Mutating a nanobody against a GIY-YIG domain-containing protein

The target, a GIY-YIG domain-containing protein from Chitinophagaceae (possibly a single domain of it), has the sequence: MIYTVYILFAPQYNKHYTGFTTDLELRLKSHNEFGKDWTARYRPWKLIYTKEFDTKALAMAFEKWLKTGVGRDFVKTLPH

The starting nanobody has the sequence: DVQLVESGGGLVNPGGSLRLSCAASGRNSKPKNMGWFRQAPGKEREFVVAISPAGFTVDAVSLEGRFTISRDNAKNTVYLQINSLRPEDTAVYYCASYDGGEAQGIPVPGYAAYWGQGTLVTVSS

This is the structural model for those sequences.
């Protein structure tokens, strides 16, 4: 099973979101269309980064690492 | 506190390769998040690549995978392998260490806490 870590950017709010999923297409639709969580307030969201992992544990660890100061420096370099 | 010393810079021809080293020393020898930045003349210092204590890496996409970071925790040293060098890679390259690493899951922007003095890489044009 493939676990995808992803980063979204909300251009109108200059906001980022980092998560992971096993179904990226469905998760993106949730963020942009039918989901009810806090990310709905900042639509639309643009996908700017993905990385795939073979295990949930690796995906969770990488996601957590991206949420540190290193991740902030890295995200600035991505095409937005 | 942490002291960082870069080495390995010099003059290279386009298409060449260099390996930079960053030796870390100090009171706290626990492995930390480490990164490489660079600053070309007249430009802001920019992120190149970083590595976690566990070996995760991220690199600036614009650099097209030409920059590879690695670490040797036994030597408290990180390395930057630079391949396919281009004149625009001419810069002072800085090793950086991130302090704290975790502030209740709230990252501080640009929080590289310790910096080396830098090593100059010149790619002839």
């Amino acid at each position: 099973m493939i676990y995808t870590v992803y980063i979204l950017f909300a251009p109108q709010y200059n906001k980022h979101y980092t998560g992971f999923t096993t179904d990226l297409e469905l998760r993106l639709k949730s963020h942009n269309e039918f989901g009810k969580d806090w990310t709905a307030r900042y639509r639309p969201w643009k996908l700017i980064y993905t990385k795939e992992f073979d295990t949930k544990a690796l995906a969770m660890a990488f996601e957590k690492w991206l949420k540190t100061g290193v991740g902030r420096d890295f995200v600035k370099t991505l095409p937005h | 506190d942490v002291q960082l010393v870069e080495s390995g810079g010099g003059l290279v021809n386009p298409g060449g390769s260099l390996r930079l080293s960053c030796a870390a020393s100090g009171r706290n020898s626990k492995p930390k998040n480490m990164g490489w930045f660079r600053q070309a003349p007249g430009k802001e210092r920019e992120f190149v690549v970083a590595i976690s204590p566990a070996g995760f890496t991220v690199d600036a996409v614009s650099l097209e995978g030409r920059f590879t970071i690695s670490r040797d925790n036994a030597k408290n040293t990180v390395y930057l392998q630079i391949n396919s060098l281009r004149p625009e890679d001419t810069a002072v390259y800085y090793c950086a260490s991130y302090d704290g690493g975790e502030a209740q899951g709230i990252p501080v922007p640009g929080y590289a806490a310790y910096w080396g003095q830098g090593t100059l890489v010149t790619v002839s044009s």

Residues are numbered sequentially along each chain, not by an antibody scheme. The site is a mostly helical stretch of the target, from L58 to T77. Its hydrophobic residues L58, A61, F62, W65 and F74 meet the nanobody's CDR2, and W65 also meets CDR1. Target G69, V70 and D73 face CDR3, while framework residues cover D73, F74 and T77.

All structures and binding effects here are computed, and however plausible, none has been measured. Each mutant is made from, and compared with, the working design, the best sequence so far.

The first mutant carries G101L in CDR3, and predicted binding is stronger. The glycine only grazes target T68, and the leucine makes no lasting contact, so the interface does not explain the gain. Replacing a flexible glycine may change how the loop sits. L101 enters the working design.

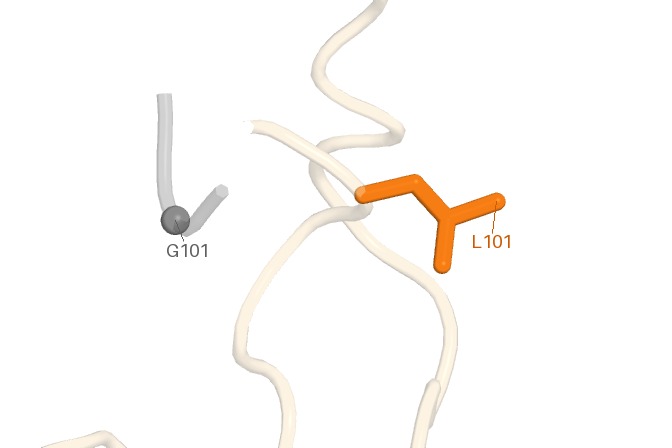
G101L, with the old binder laid onto the new pose and no target residue near enough to draw; close-ups show old side chains in gray, new ones in orange and target residues in blue. Dashes in these pictures mark polar contacts in a single prediction; the text follows the consensus of the predictions, so the two can differ.

With Y98W, also in CDR3, computed binding goes down sharply. The tyrosine lies against target G69, V70 and D73 and hydrogen-bonds to D73. With tryptophan, the model cannot place the nanobody reliably. The larger ring, with its donor in a different position, probably cannot reproduce that fit.

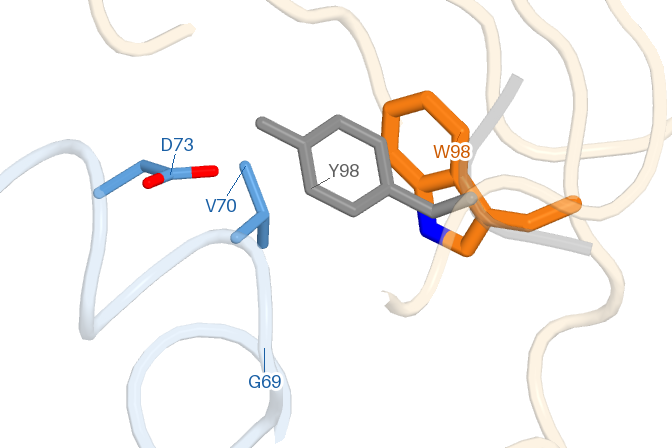
Y98W beside target G69, V70 and D73.

The mutant combining S52N, Y98Q and G110A is much less likely to bind, by the model. In the working design, S52 rests against target W65, Y98 bonds to D73, and G110 skims T68, G69, V70 and R72. No dependable complex emerges. Losing the tyrosine ring is a plausible cause, but the other mutations add bulk close to the target and may contribute.

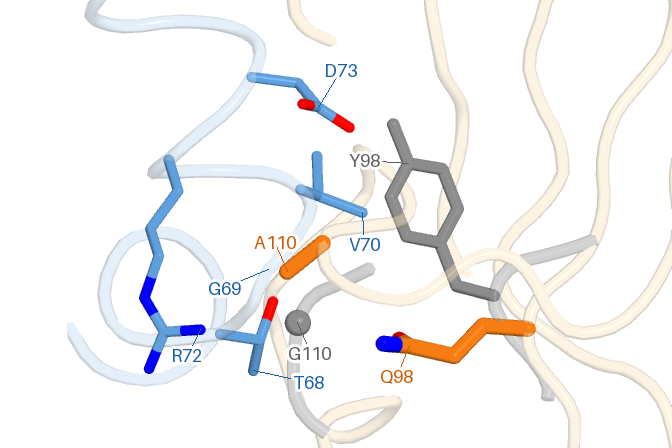
Y98Q and G110A, laid onto the earlier pose, with target T68, G69, V70, R72 and D73.

Together, N33E, A50S and F56Y make predicted binding far weaker. N33 in CDR1 hydrogen-bonds to target W65 and touches V70. In CDR2, A50 also touches V70, and F56 nestles among target L58, A61, F62 and W65. The mutant's position is uncertain. Each mutation adds polarity or charge against a hydrophobic surface, where burial would be costly, though their effects cannot be separated.

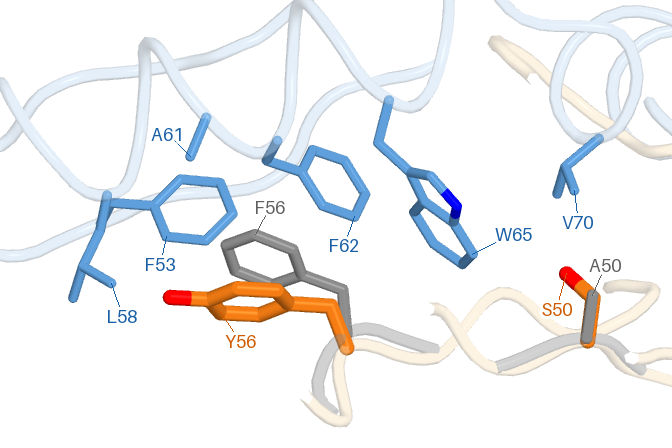
F56Y and A50S, laid onto the earlier pose, with target F53, L58, A61, F62, W65 and V70.

Computed binding also falls steeply with A50P, F56M and Y98F, and no clear binding mode remains. Proline may distort the strand that holds A50 against target V70, methionine lacks the flat ring that F56 offers to F62 and W65, and phenylalanine lacks the hydroxyl that Y98 offers to D73. Any of these could be responsible.

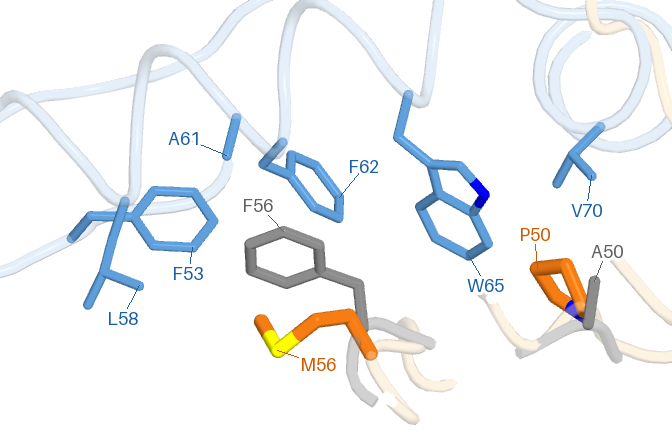
F56M and A50P, laid onto the earlier pose, with target F53, L58, A61, F62, W65 and V70.

The CDR3 mutation Y111D leaves predicted binding about the same. The tyrosine leans on target R72, and the aspartate forms a salt bridge with it instead. One interaction seems to pay for the other, perhaps because a charge pair must compete with water. The working design keeps Y111.

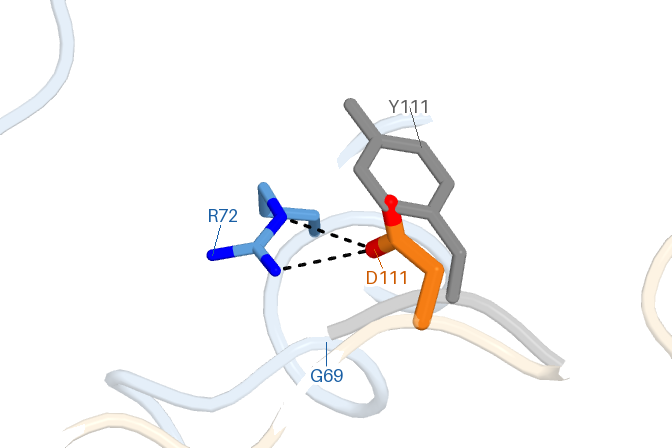
Y111D near target G69 and R72.

With T57V, V58I and Y98A, the nanobody is far less likely to bind, by the model, and has no well-defined position. Its T57 only brushes target F62 and W65, whereas its V58 sits against F62, W65 and F74. Both CDR2 mutations are modest, so suspicion falls on the alanine, which removes the ring and the hydrogen bond to target D73, but this mutant does not isolate it.

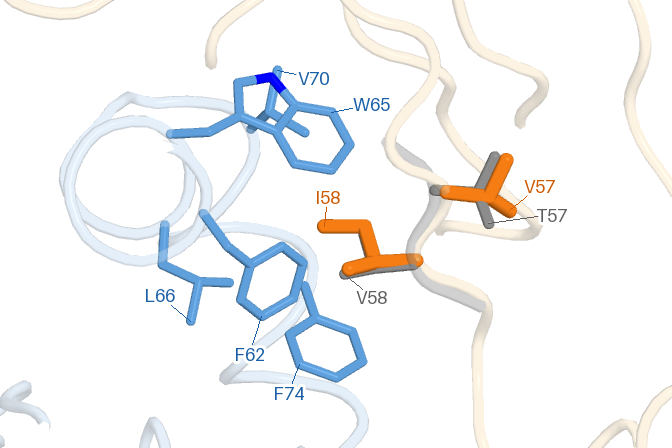
V58I and T57V with target F62, W65, L66, V70 and F74.

Y98F alone makes predicted binding much weaker, and the model again finds no convincing complex. Phenylalanine keeps the ring that covers target G69 and V70 and lacks only the hydroxyl. The hydrogen bond to D73 therefore appears central. This loss could also suffice to explain the earlier triple mutant containing Y98F.

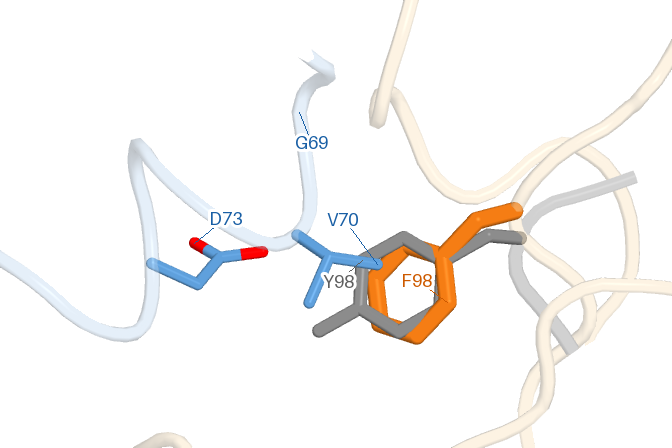
Y98F beside target G69, V70 and D73.

For A50Y, computed binding drops a long way. The alanine's methyl group touches target V70, and with tyrosine there the nanobody cannot be located with any certainty. The likely reason is that the space holds a methyl group but not a ring.

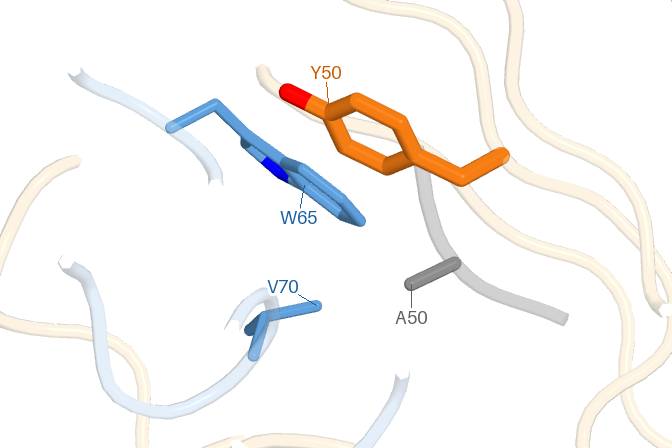
A50Y with target W65 and V70.

S29V, in CDR1, brings no appreciable change in predicted binding. Neither serine nor valine keeps contact with the target, so the added hydrophobic surface has no partner there. The mutation is not kept.

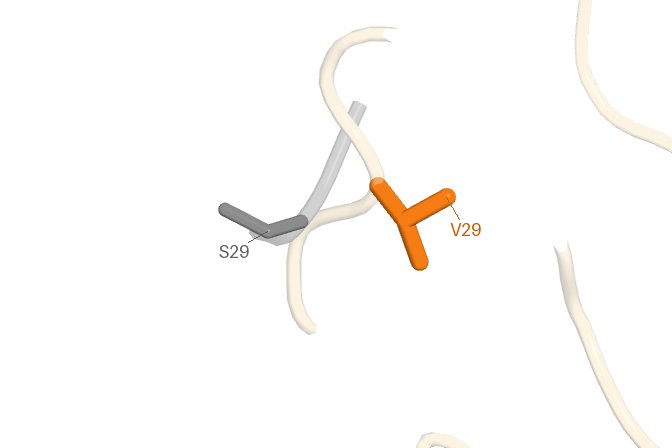
S29V, with no target residue near enough to draw.

When F56L, V58L and Y111S are combined, computed binding goes down greatly. Leucine at nanobody position 56 still meets target A61 and W65 but loses L58 and F62. Leucine at nanobody position 58 keeps the valine's partners and adds target L66, and A50 gains W65. Serine at 111 gives up target R72 and only grazes D73. The new contacts evidently fail to offset the losses, although no single mutation can be blamed.

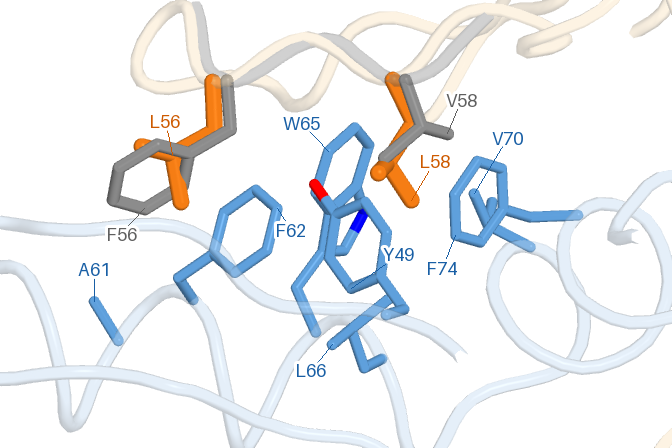
V58L and F56L with target Y49, A61, F62, W65, L66, V70 and F74.

The A50F mutant is much less likely to bind, by the model. The alanine's contact with target V70 gives way to an unreliable arrangement, as it does with tyrosine. Since phenylalanine has no hydroxyl, bulk is the more probable problem in both cases.

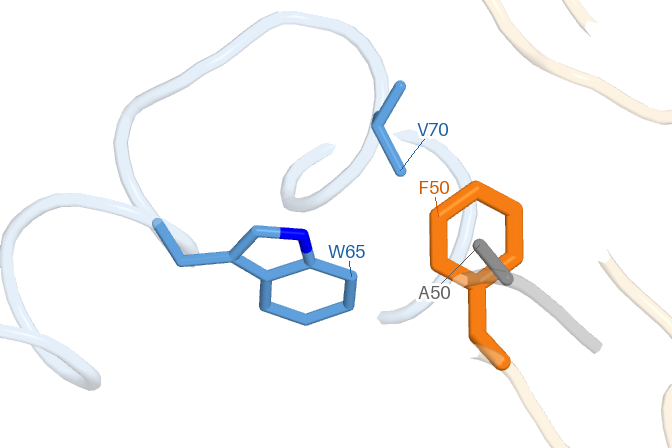
A50F with target W65 and V70.

Predicted binding is far weaker with A50R, S52G and Y98H, and the complex is unresolved. Arginine puts a long, charged chain where alanine meets target V70, glycine removes the side chain beside W65, and histidine may be too short to reach D73 as tyrosine does. The result fits the single mutants at 50 and 98 without apportioning the loss.

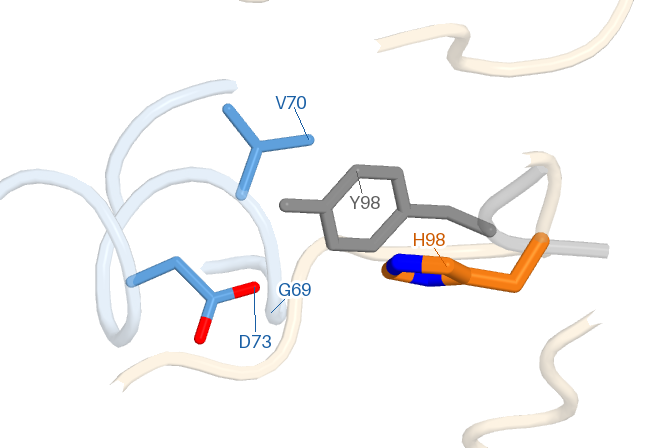
Y98H, laid onto the earlier pose, with target G69, V70 and D73.

F56L, Y98F and P109V together send computed binding sharply down, leaving no trustworthy structure. They replace the ring against target F62 and W65, the hydroxyl directed at D73, and a CDR3 proline whose backbone hydrogen-bonds to R72. Because Y98F is so damaging alone, little can be learned about the other two.

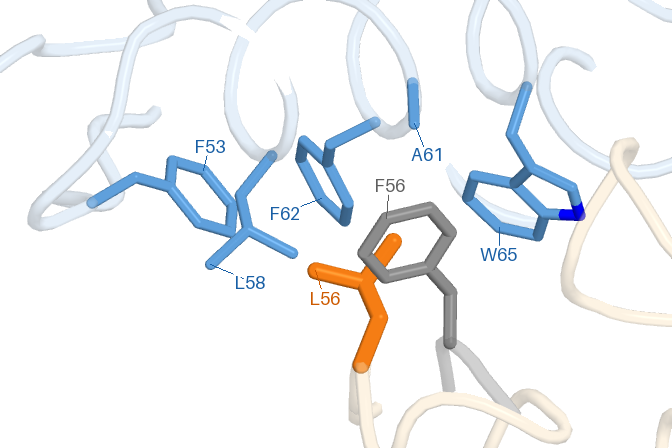
F56L with target F53, L58, A61, F62 and W65.

With P109G, predicted binding is stronger. The proline's backbone hydrogen bond to target R72 disappears, and glycine makes no persistent contact, so the gain is not explained at this residue. A freer backbone may let neighbouring residues settle better: in the resulting design, Y111 hydrogen-bonds to target R72 and also touches D73. G109 joins L101 in the working design.

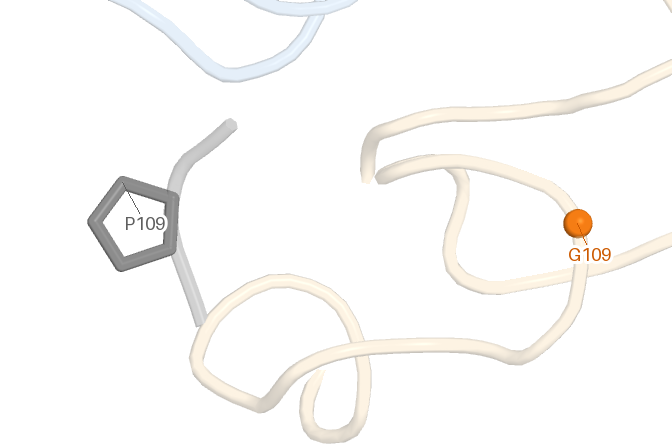
P109G, with the old binder laid onto the new pose and no target residue near enough to draw.

The combination of N33S, I106Y and V108Y raises computed binding. Serine keeps the asparagine's hydrogen bond to target W65 but no longer reaches V70, and A50 loses its contact with V70 as well. CDR3 positions 106 and 108 have no stable target contact before or after. The contacts offer no clear reason for the gain, which belongs to the mutations as a group. All three pass into the working design.

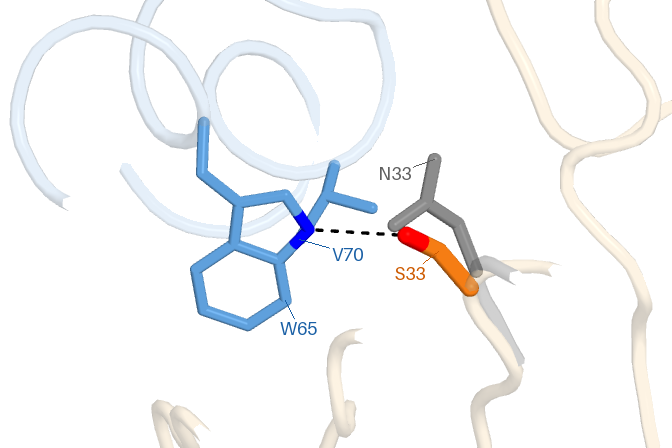
N33S with target W65 and V70.

S33I makes the nanobody far less likely to bind, by the model. Isoleucine lies against target W65 and V70, but the hydrogen bond to W65 is gone. Elsewhere, nanobody F47 gains target V70 and the G110 backbone bonds to R72, while Y111 loses its packing against R72. Position 33 seems to need a small hydrogen-bonding group, as asparagine and serine provide, more than extra hydrophobic contact.

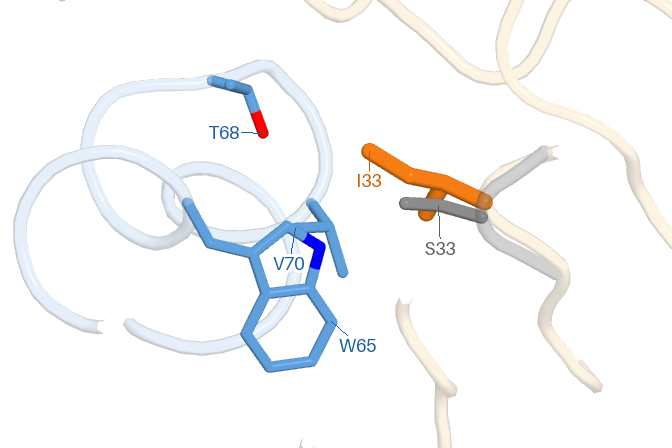
S33I with target W65, T68 and V70.

With S52A, G109S and Y111D, predicted binding is weaker. Alanine at 52 still touches target W65, serine at 109 skims T68, G69 and R72, and A50 regains V70. Aspartate at 111 trades the tyrosine's hydrogen bond and packing for a salt bridge with target R72, but also lies near the like-charged D73. Y111D is neutral in the earlier design, where this repulsion is not seen, so the cost may come from its changed surroundings or from the other mutations.

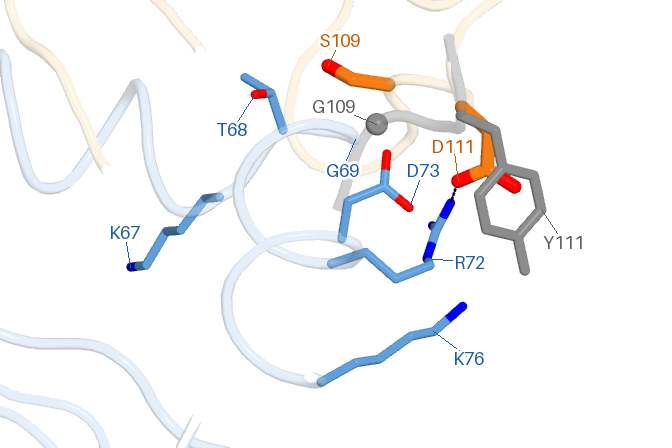
Y111D and G109S with target K67, T68, G69, R72, D73 and K76.

F56W lowers computed binding greatly. The phenylalanine by now contacts target F53 as well as L58, A61, F62 and W65. Tryptophan keeps these partners except F53. That loss seems small for so large an effect, and the bigger ring may also fit the hydrophobic patch less comfortably.

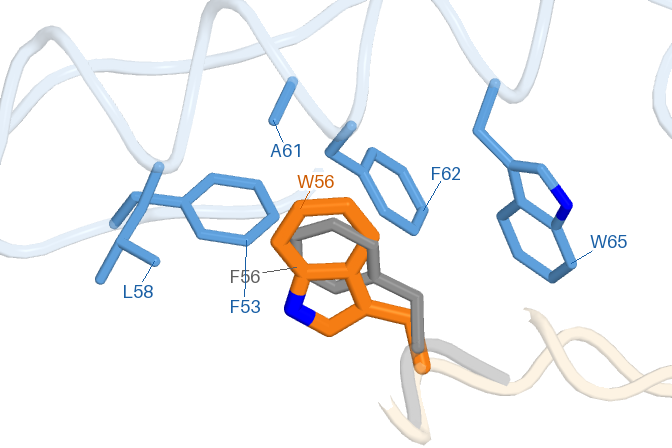
F56W with target F53, L58, A61, F62 and W65.

The best design overall carries N33S, G101L, I106Y, V108Y and P109G. Its interface is modelled with confidence, and its predicted binding is far stronger than that of the starting nanobody.

Its sequence is: DVQLVESGGGLVNPGGSLRLSCAASGRNSKPKSMGWFRQAPGKEREFVVAISPAGFTVDAVSLEGRFTISRDNAKNTVYLQINSLRPEDTAVYYCASYDGLEAQGYPYGGYAAYWGQGTLVTVSS

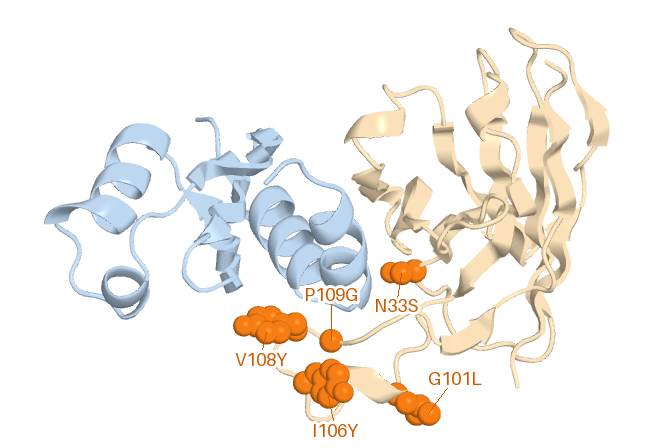
The final complex, with the target in pale blue, the nanobody in pale orange and side chains that differ from the start as orange spheres.

Against this target, the predictions favor tyrosine at nanobody position 98, with its ring over target G69 and V70 and its hydroxyl bonded to D73. They favor phenylalanine at 56 for the patch formed by target F53, L58, A61, F62 and W65, and a small hydrogen-bonding residue such as serine at 33, facing W65. Small side chains at 50 and 52 sit beside that tryptophan, and tyrosine at 111 suits target R72 and D73. Nanobody V58, changed only in combinations, and the untested F37, F47 and A60 complete the interface, covering target F62, W65, D73, F74 and T77 between them.

The predictions argue against replacing Y98 even with another aromatic residue, placing a ring at 50, enlarging F56, or exchanging the hydrogen bond at 33 for hydrophobic bulk. An acidic residue at 111 brings no predicted advantage. Room for improvement appears mainly in CDR3 positions without steady target contact, where the predictions favor leucine at 101 and glycine at 109.